# Side-chain swaps in a minibinder against a bacterial HIT domain-containing protein

The target is a bacterial HIT domain-containing protein.

Target sequence: MITTKCIFCEIIAGREPGEVLHDDNDVVVIRNILKWVPVMLLAMPKNHLTQAELWTNTIVSRVAQVAAELGAVYCPNGFRLLANFGVDGMQSQEHGHLHVLGGIHLGPYA

Starting binder sequence: NSKYLKSPKIQSFLLEMIRSFRKAGTMKEMAEVQDEFEEKIKELFSKDEQEFLYEFMAANGIGN

A model of the two together, with the target as the first chain:
């Protein structure tokens, strides 16, 4: 079975296009291509960590801090920080990340 | 819970979409998946189901 490239790693490396909103030594935030929410950002470690690895690594505090900072900038009326884990969490990408969702009243959780 | 989330048709659709996003290896492919599944939403679901799908996906960061 052919191993699929990590699209987030490709964006971080500059080999694929992406709207990079934050880029430091450890953390990247990109704007999601999906248009279902006016503000839909993806905060992640630059190094490829799975979602499980991210949330047991101290770098997660920096990822979350940057996500919240950009959330406040892009979503003055509030935002949701959300991470999806595994099949039941409907996780699609293996590279661990934290969503910033806002720009609209998001409604109830599932 | 929304009754729509428990629908086998909606569950199967969401899983198929998530798997397709996971397989996309380029941003062009990501855009194609998005377009494909937006067309499927129009074709396969009632207006009420479409409204649920977009609200659910937006609220829960579904697709990426």
């Amino acid at each position: 079975m052919i191993t699929t490239k990590c699209i987030f790693c490709e964006i971080i490396a500059g080999r694929e296009p992406g709207e990079v909103l934050h880029d430091d030594n450890d953390v990247v935030v990109i704007r999601n291509i999906l248009k279902w929410v006016p503000v839909m950002l993806l905060a992640m470690p630059k190094n490829h960590l799975t979602q499980a690895e991210l949330w047991t690594n101290t770098i997660v505090s920096r990822v979350a801090q940057v996500a919240a900072e950009l959330g406040a900038v892009y979503c003055p009326n509030g935002f949701r920080l959300l991470a999806n884990f595994g099949v039941d969490g409907m996780q699609s990408q293996e590279h661990g990340h934290l969503h910033v969702l806002g720009g609209i009243h998001l409604g109830p959780y599932a | 819970n929304s009754k729509y989330l428990k629908s086998p048709k909606i569950q199967s659709f969401l899983l198929e979409m998530i798997r397709s996003f996971r397989k996309a290896g380029t941003m062009k492919e990501m855009a194609e998946v998005q377009d494909e599944f937006e067309e499927k939403i129009k074709e396969l679901f009632s207006k009420d189901e479409q409204e649920f799908l977009y609200e659910f996906m937006a609220a829960n960061g579904i697709g990426n």

All structures and outcomes here are computed predictions, and none has been tested experimentally.

Round 1. The S2→R, M27→Q variant is predicted to be a better binder than the parent sequence (the best design so far, here the starting binder). Q27, in helix 3, keeps methionine's contacts with target I7, I11, E16, P17 and I33 and adds a hydrogen bond to the target's P17 backbone. R2, in helix 1, grazes target A110. The new bond may explain the gain, but neither swap is tested alone. Both are carried forward.

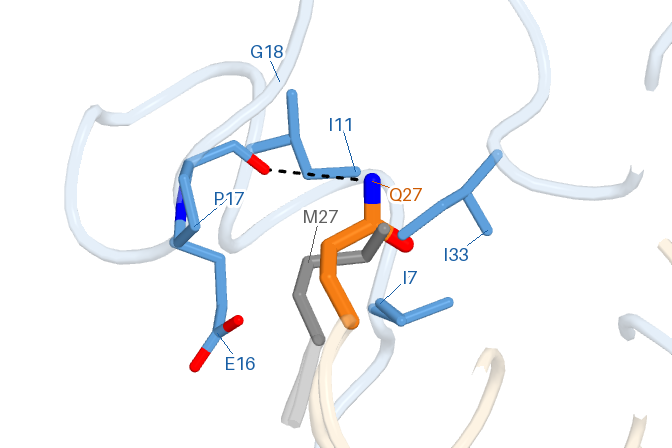
M27→Q beside target I7, I11, E16, P17 and I33, with the old side chain gray, the new one orange and target residues blue. In every panel, a dashed line is a polar contact in that particular model; the text goes by what most predictions agree on, which may be fewer bonds.

Round 2. Together, I18→Q and I62→V strengthen predicted binding. In helix 2, I18 rests on target M90 and S92, whereas Q18 lies against target V87, M90 and Q91 and hydrogen-bonds to the V87 and Q91 backbone. An amide plausibly suits this loop because it can pair with exposed backbone groups. V62, in the binder's tail, retains isoleucine's contacts with target W36 and M90. Credit cannot be divided, and both swaps are kept.

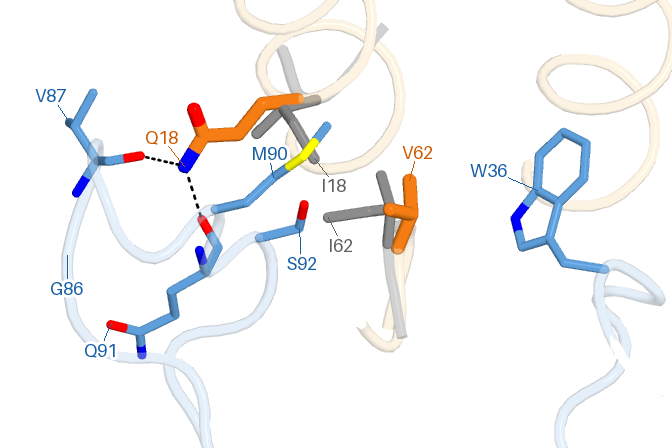
I18→Q and I62→V with target W36, V87, M90, Q91 and S92.

Round 3. The binder is altered by R22→K, and its predicted grip tightens. This helix 2 position gives up a hydrogen bond to the backbone of target Q91 and instead lies against target S92. The slimmer lysine may fit the loop more easily, though the contacts do not clearly explain the gain. K22 joins the parent sequence.

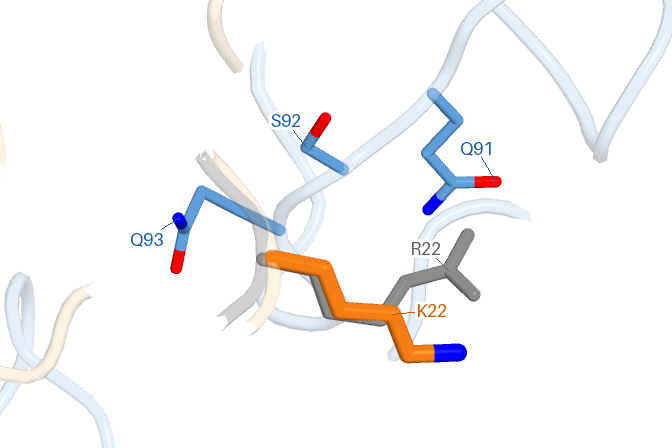
R22→K beside target Q91, S92 and Q93.

Round 4. With R19→E, predicted engagement with the target remains about steady. Neither side chain at this helix 2 position makes a lasting target contact, which probably explains why reversing the charge matters little. The parent sequence stands.

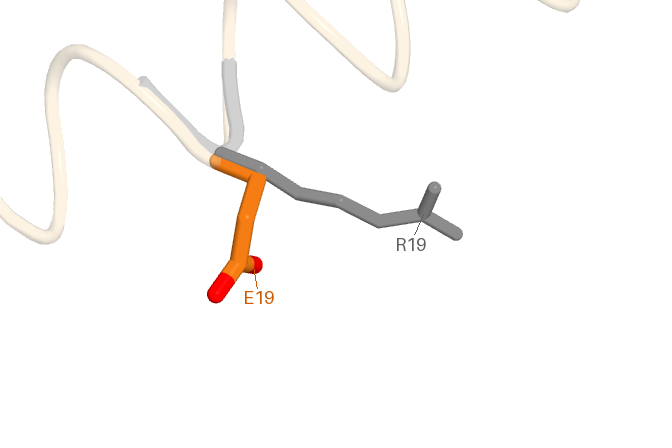
R19→E, with no target residue near enough to be drawn.

Round 5. The M57→F, A58→G variant has a far worse predicted interface than the parent sequence. In helix 4, F57 rests on target W36 as methionine does. A58 sits against target V37, but G58 only brushes that residue and its surroundings. The lost methyl group is a plausible cause, although the paired swap leaves this open. Both are dropped.

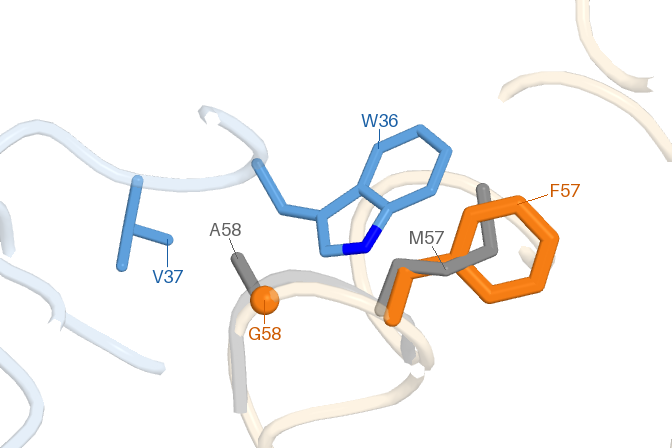
M57→F and A58→G beside target W36 and V37.

Round 6. The variant with A58→G alone is predicted to bind far worse, so this swap suffices for a large loss. Close contact with target V37 again disappears, as does the bond from the backbone of binder G61 to target H99. Glycine probably leaves a gap and loosens the end of helix 4, which leads into the tail. A58 stays.

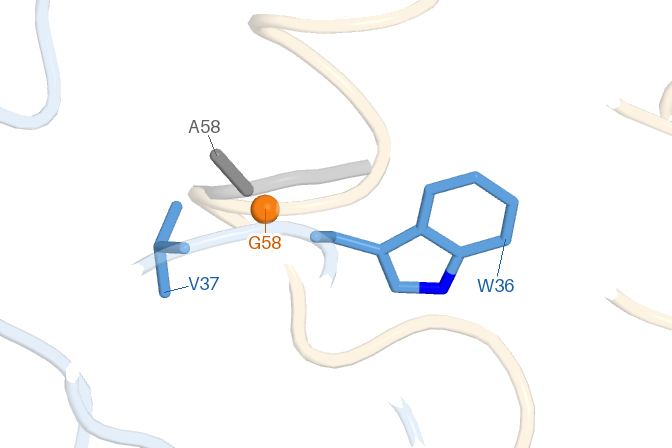
A58→G beside target W36 and V37.

Round 7. The R2→Q variant is predicted to be about as good a binder as the parent sequence. There, R2 hydrogen-bonds to the backbone of target A110, while Q2 has no stable contact. That bond appears dispensable, but the swap offers no gain and is not adopted.

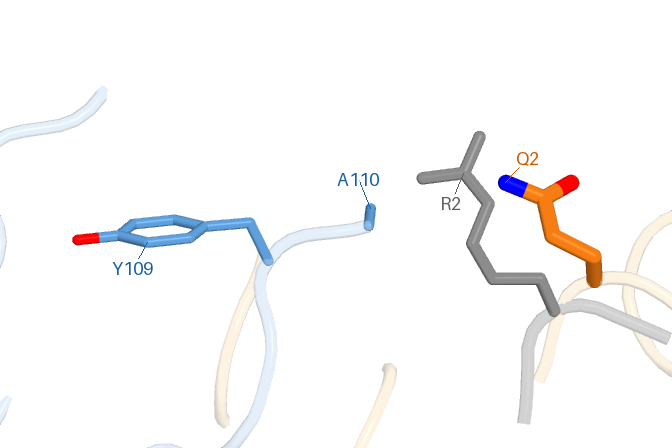
R2→Q near target Y109 and A110.

Round 8. Q27→V with M30→E greatly weakens predicted binding. The shorter V27 loses target I7 and the hydrogen bond to the target's P17 backbone. Also in helix 3, M30 rests on target L34, whereas E30 lies against target I7. Shortening one side chain and placing a charge beside a nonpolar patch could each be costly. Neither swap is kept.

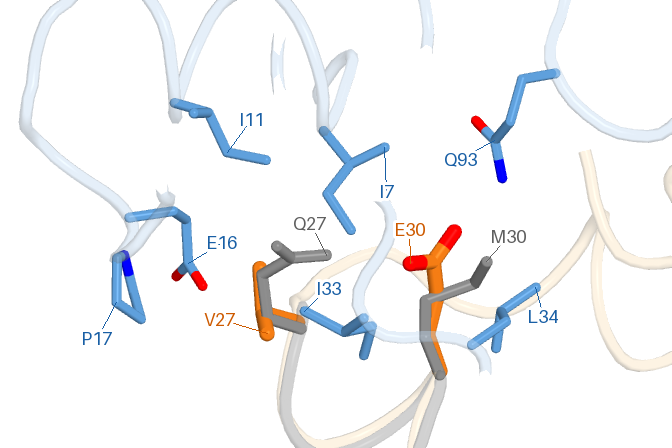
Q27→V and M30→E with target I7, I11, P17, I33 and L34.

Round 9. The binder receives L14→F and N60→E, and its predicted hold loosens sharply. F14, in helix 2, still touches target M90, and E60, in helix 4, keeps its backbone bond to target N84. The losses lie elsewhere in helix 2, where binder M17 leaves target M90 and binder F21 leaves target W36. Added bulk or charge may shift the binder, but the direct contacts do not explain the result. Both swaps are rejected.

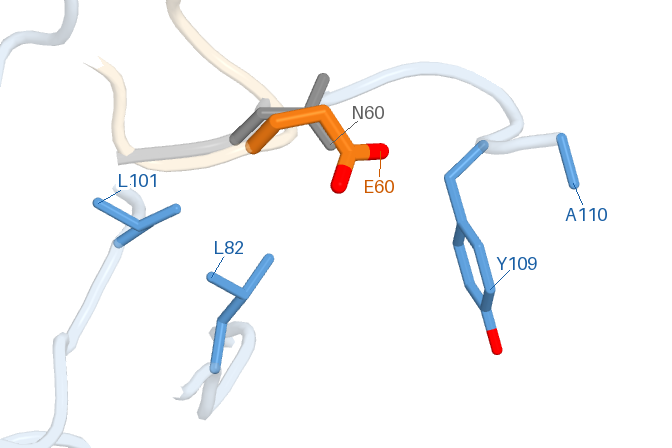
N60→E with target L82, L101, Y109 and A110.

Round 10. With A24→H and N64→L, predicted engagement fades markedly. Loop position 24 merely loses a glancing contact with target Q93. The terminal N64 nestles against target F8, L42, H97 and H99, hydrogen-bonds to target N32, and pairs its backbone with that of target S92 and Q93. L64 still touches F8 and L42 but loses the bonds to N32, S92 and Q93, making it the likelier cause. The parent sequence is retained.

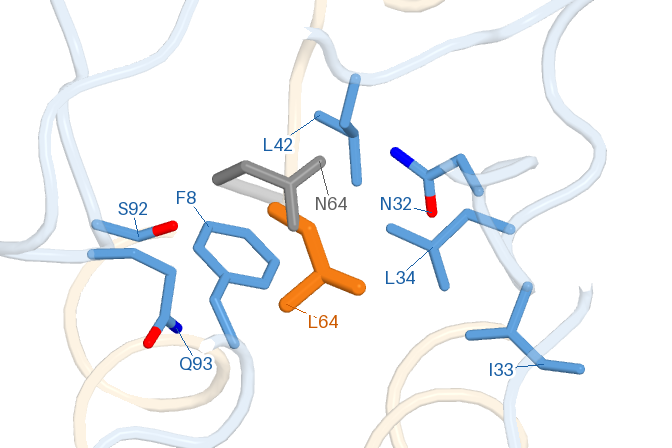
N64→L among target F8, N32, L42, S92 and Q93.

Round 11. The predicted interface for E38→D is about equal to that of the parent sequence. E38, in helix 3, touches target W36, and the shorter aspartate makes no lasting contact. This contact evidently contributes little in the model. E38 remains.

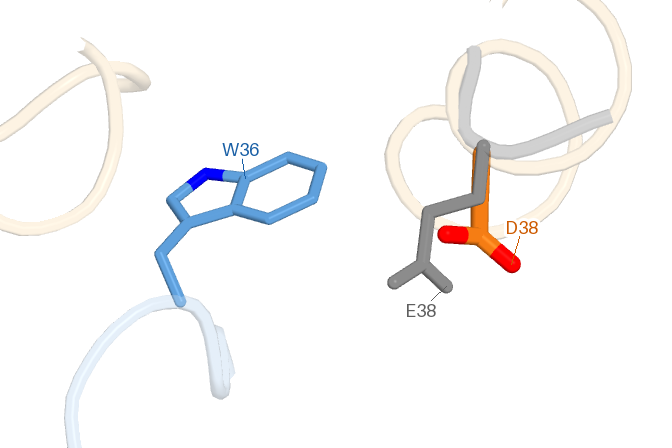
E38→D near target W36.

Round 12. The A58→V, G63→W variant is predicted to bind far worse. V58 touches target W36 as well as V37. In the tail, G63 only skims target L34, S92 and Q93, whereas W63 lies on target W36. Meanwhile, binder F21 loses W36 and binder Q27 loses its bond to target P17. The larger side chains may crowd the interface, or the tail may need glycine's flexibility. Both are discarded.

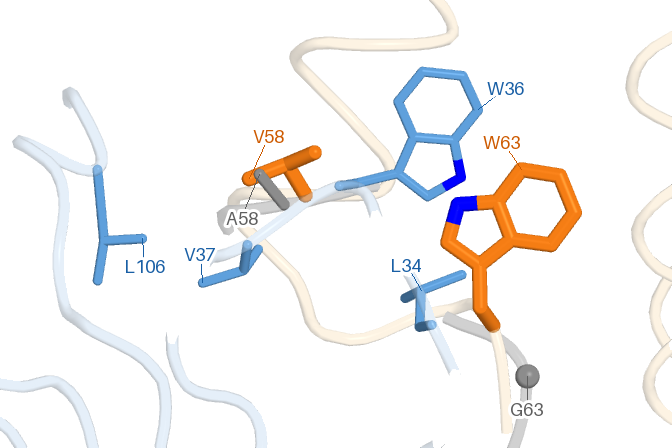
A58→V and G63→W with target L34, W36, V37 and L106.

Round 13. The Q18→V, Q27→M variant is predicted to be a far worse binder than the parent sequence. Both positions stay in contact with the target, but V18 cannot make glutamine's side-chain bonds to the backbone of target V87 and Q91, and M27 lacks the bond to target P17. This supports a role for the amides without separating their contributions. Both glutamines stay.

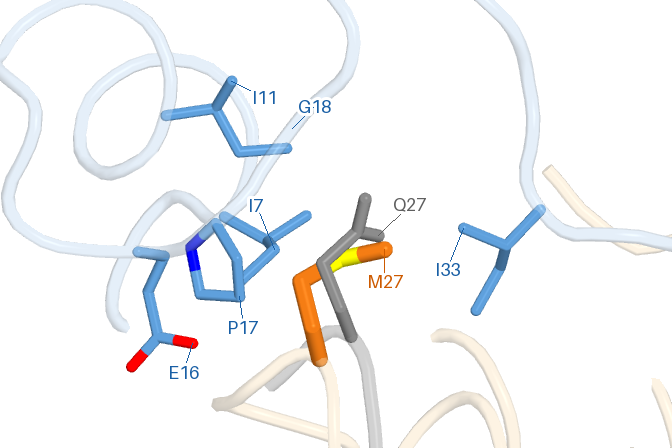
Q27→M beside target I7, I11, E16, P17 and I33.

Round 14. Q34→N with N64→Q greatly weakens predicted binding. In helix 3, N34 still touches target L34 and W36 but loses glutamine's hydrogen bond to the target's K35 backbone. Q64 remains against target F8 and L42 but loses the bonds to target N32, S92 and Q93. Both swaps preserve an amide, suggesting that reach matters at one or both sites. Neither is carried forward.

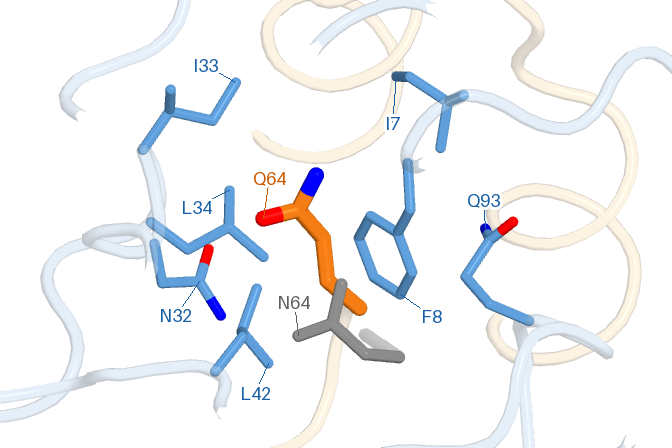
N64→Q among target F8, N32, L34, L42 and Q93.

Round 15. The binder is altered by D48→A, and its predicted grip stays about the same. This helix 4 position has no lasting target contact before or after, so its charge seems unimportant to the interface. The parent sequence is unchanged.

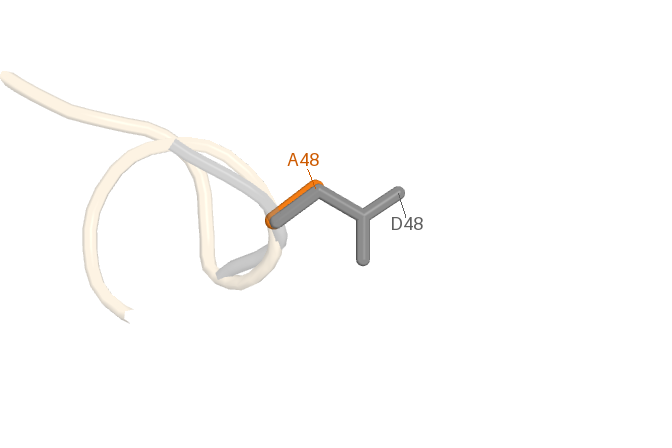
D48→A, with no target residue near enough to be drawn.

Round 16. With R2→K and G61→D, predicted engagement falls steeply. K2 only grazes target A110, but round 7 suggests that losing the bond there costs little. In the tail, G61 bonds to target H99 through its backbone, while D61 hydrogen-bonds to target N32 and H99 and presses against target L101. Binder L14 and M17 both lose target M90. Burying a charge where there was no side chain may outweigh the new bonds. Both swaps are dropped.

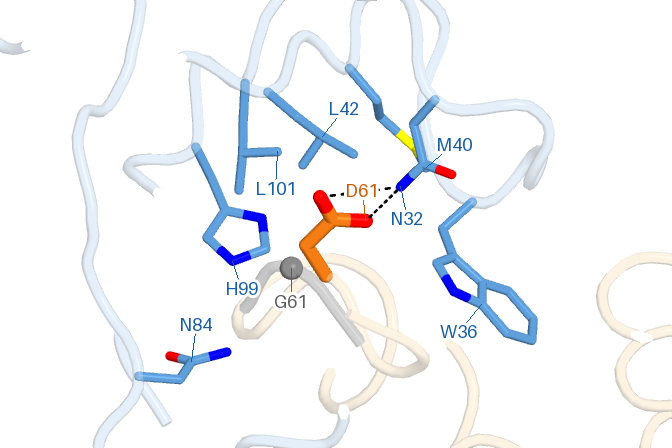
G61→D among target N32, L42, H99 and L101.

Round 17. N64→I gives a far worse predicted interface than the parent sequence. Isoleucine contacts target I7, F8, N32, L34 and L42, and its backbone bonds to N32. However, asparagine's side-chain bond to N32 and the backbone bonds to target S92, Q93 and H97 are gone. This single swap, consistent with the leucine and glutamine variants, suggests that the pocket needs a short polar side chain more than extra nonpolar contact. N64 stays.

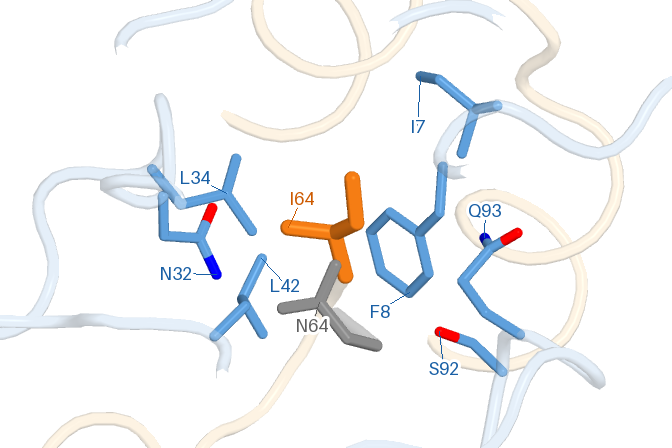
N64→I among target I7, F8, N32, L34, L42 and S92.

Round 18. The F21→Y, A31→P variant is predicted to bind far worse. F21, in helix 2, lies on target L34 and W36, and its backbone bonds to target Q93. Y21 keeps only L34. P31 sits closer against target I33 than alanine does, but proline lacks a backbone NH and may distort helix 3. Either that or a poorly accommodated tyrosine hydroxyl could be responsible. Neither swap is adopted.

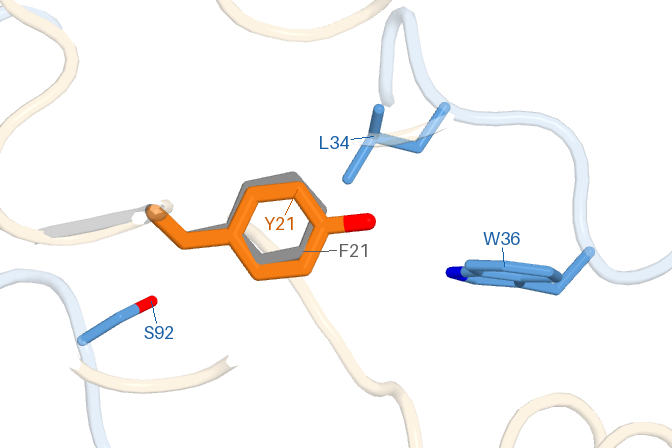
F21→Y beside target L34, W36 and S92.

Round 19. The F21→V, A58→W variant is predicted to be a far worse binder than the parent sequence. V21 touches target S92 but no longer reaches target L34 or W36. W58 contacts target W36, V37 and I104 and hydrogen-bonds to the W36 backbone, yet binder G61 loses its bond to target H99. The missing ring at 21 or excess bulk at 58 could explain the loss. Both swaps are rejected.

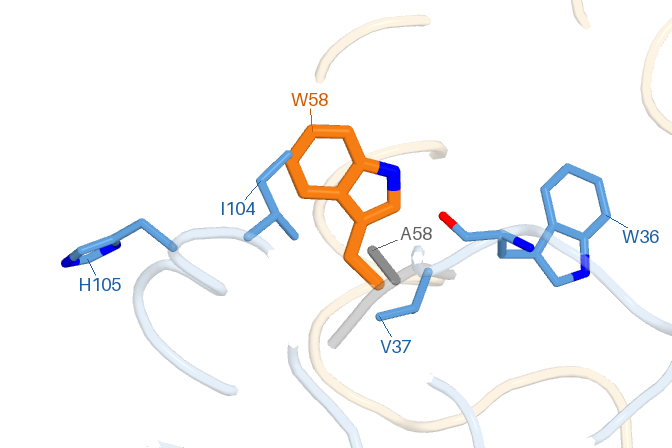
A58→W beside target W36, V37, I104 and H105.

The best design overall is the one from round 3, carrying S2→R, I18→Q, R22→K, M27→Q and I62→V. It is predicted to bind far better than the starting binder, and its interface is modelled with confidence.

Final binder sequence: NRKYLKSPKIQSFLLEMQRSFKKAGTQKEMAEVQDEFEEKIKELFSKDEQEFLYEFMAANGVGN

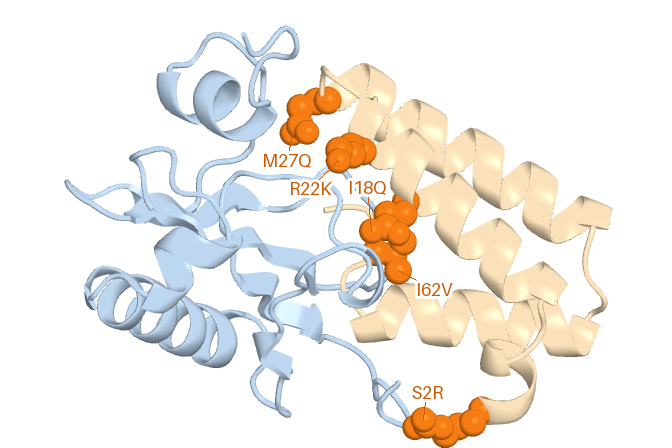
The final complex, with the target pale blue, the binder pale orange and side chains that differ from the start as orange spheres.

The predictions favor a binder that covers the target's nonpolar patches while hydrogen-bonding to its loop backbones. Glutamine suits binder position 18, against target V87, M90 and Q91, and position 27, against target I7, I11, P17 and I33. Lysine is preferred to arginine at binder position 22. The best design also places F21 on target L34 and W36, M30 on target L34, and Q34 beside the target's K35 backbone, and it surrounds target M90 with nonpolar L14, M17, F56 and V62. Apart from K22, the evidence for these choices comes from paired swaps or contacts alone.

The clearest predicted needs are alanine at binder position 58, against target V37, and a terminal asparagine at 64, in the pocket lined by target F8, N32, L42, H97 and H99. Glycine at 58 and isoleucine at 64 are each strongly disfavored alone. Paired swaps also argue against bulk at 58, replacing the tail glycines at 61 and 63, charge at 30 and proline at 31, even where these add contacts. Binder positions 2, 19, 38 and 48 tolerate the single swaps tried against the best design and appear to contribute little to predicted binding.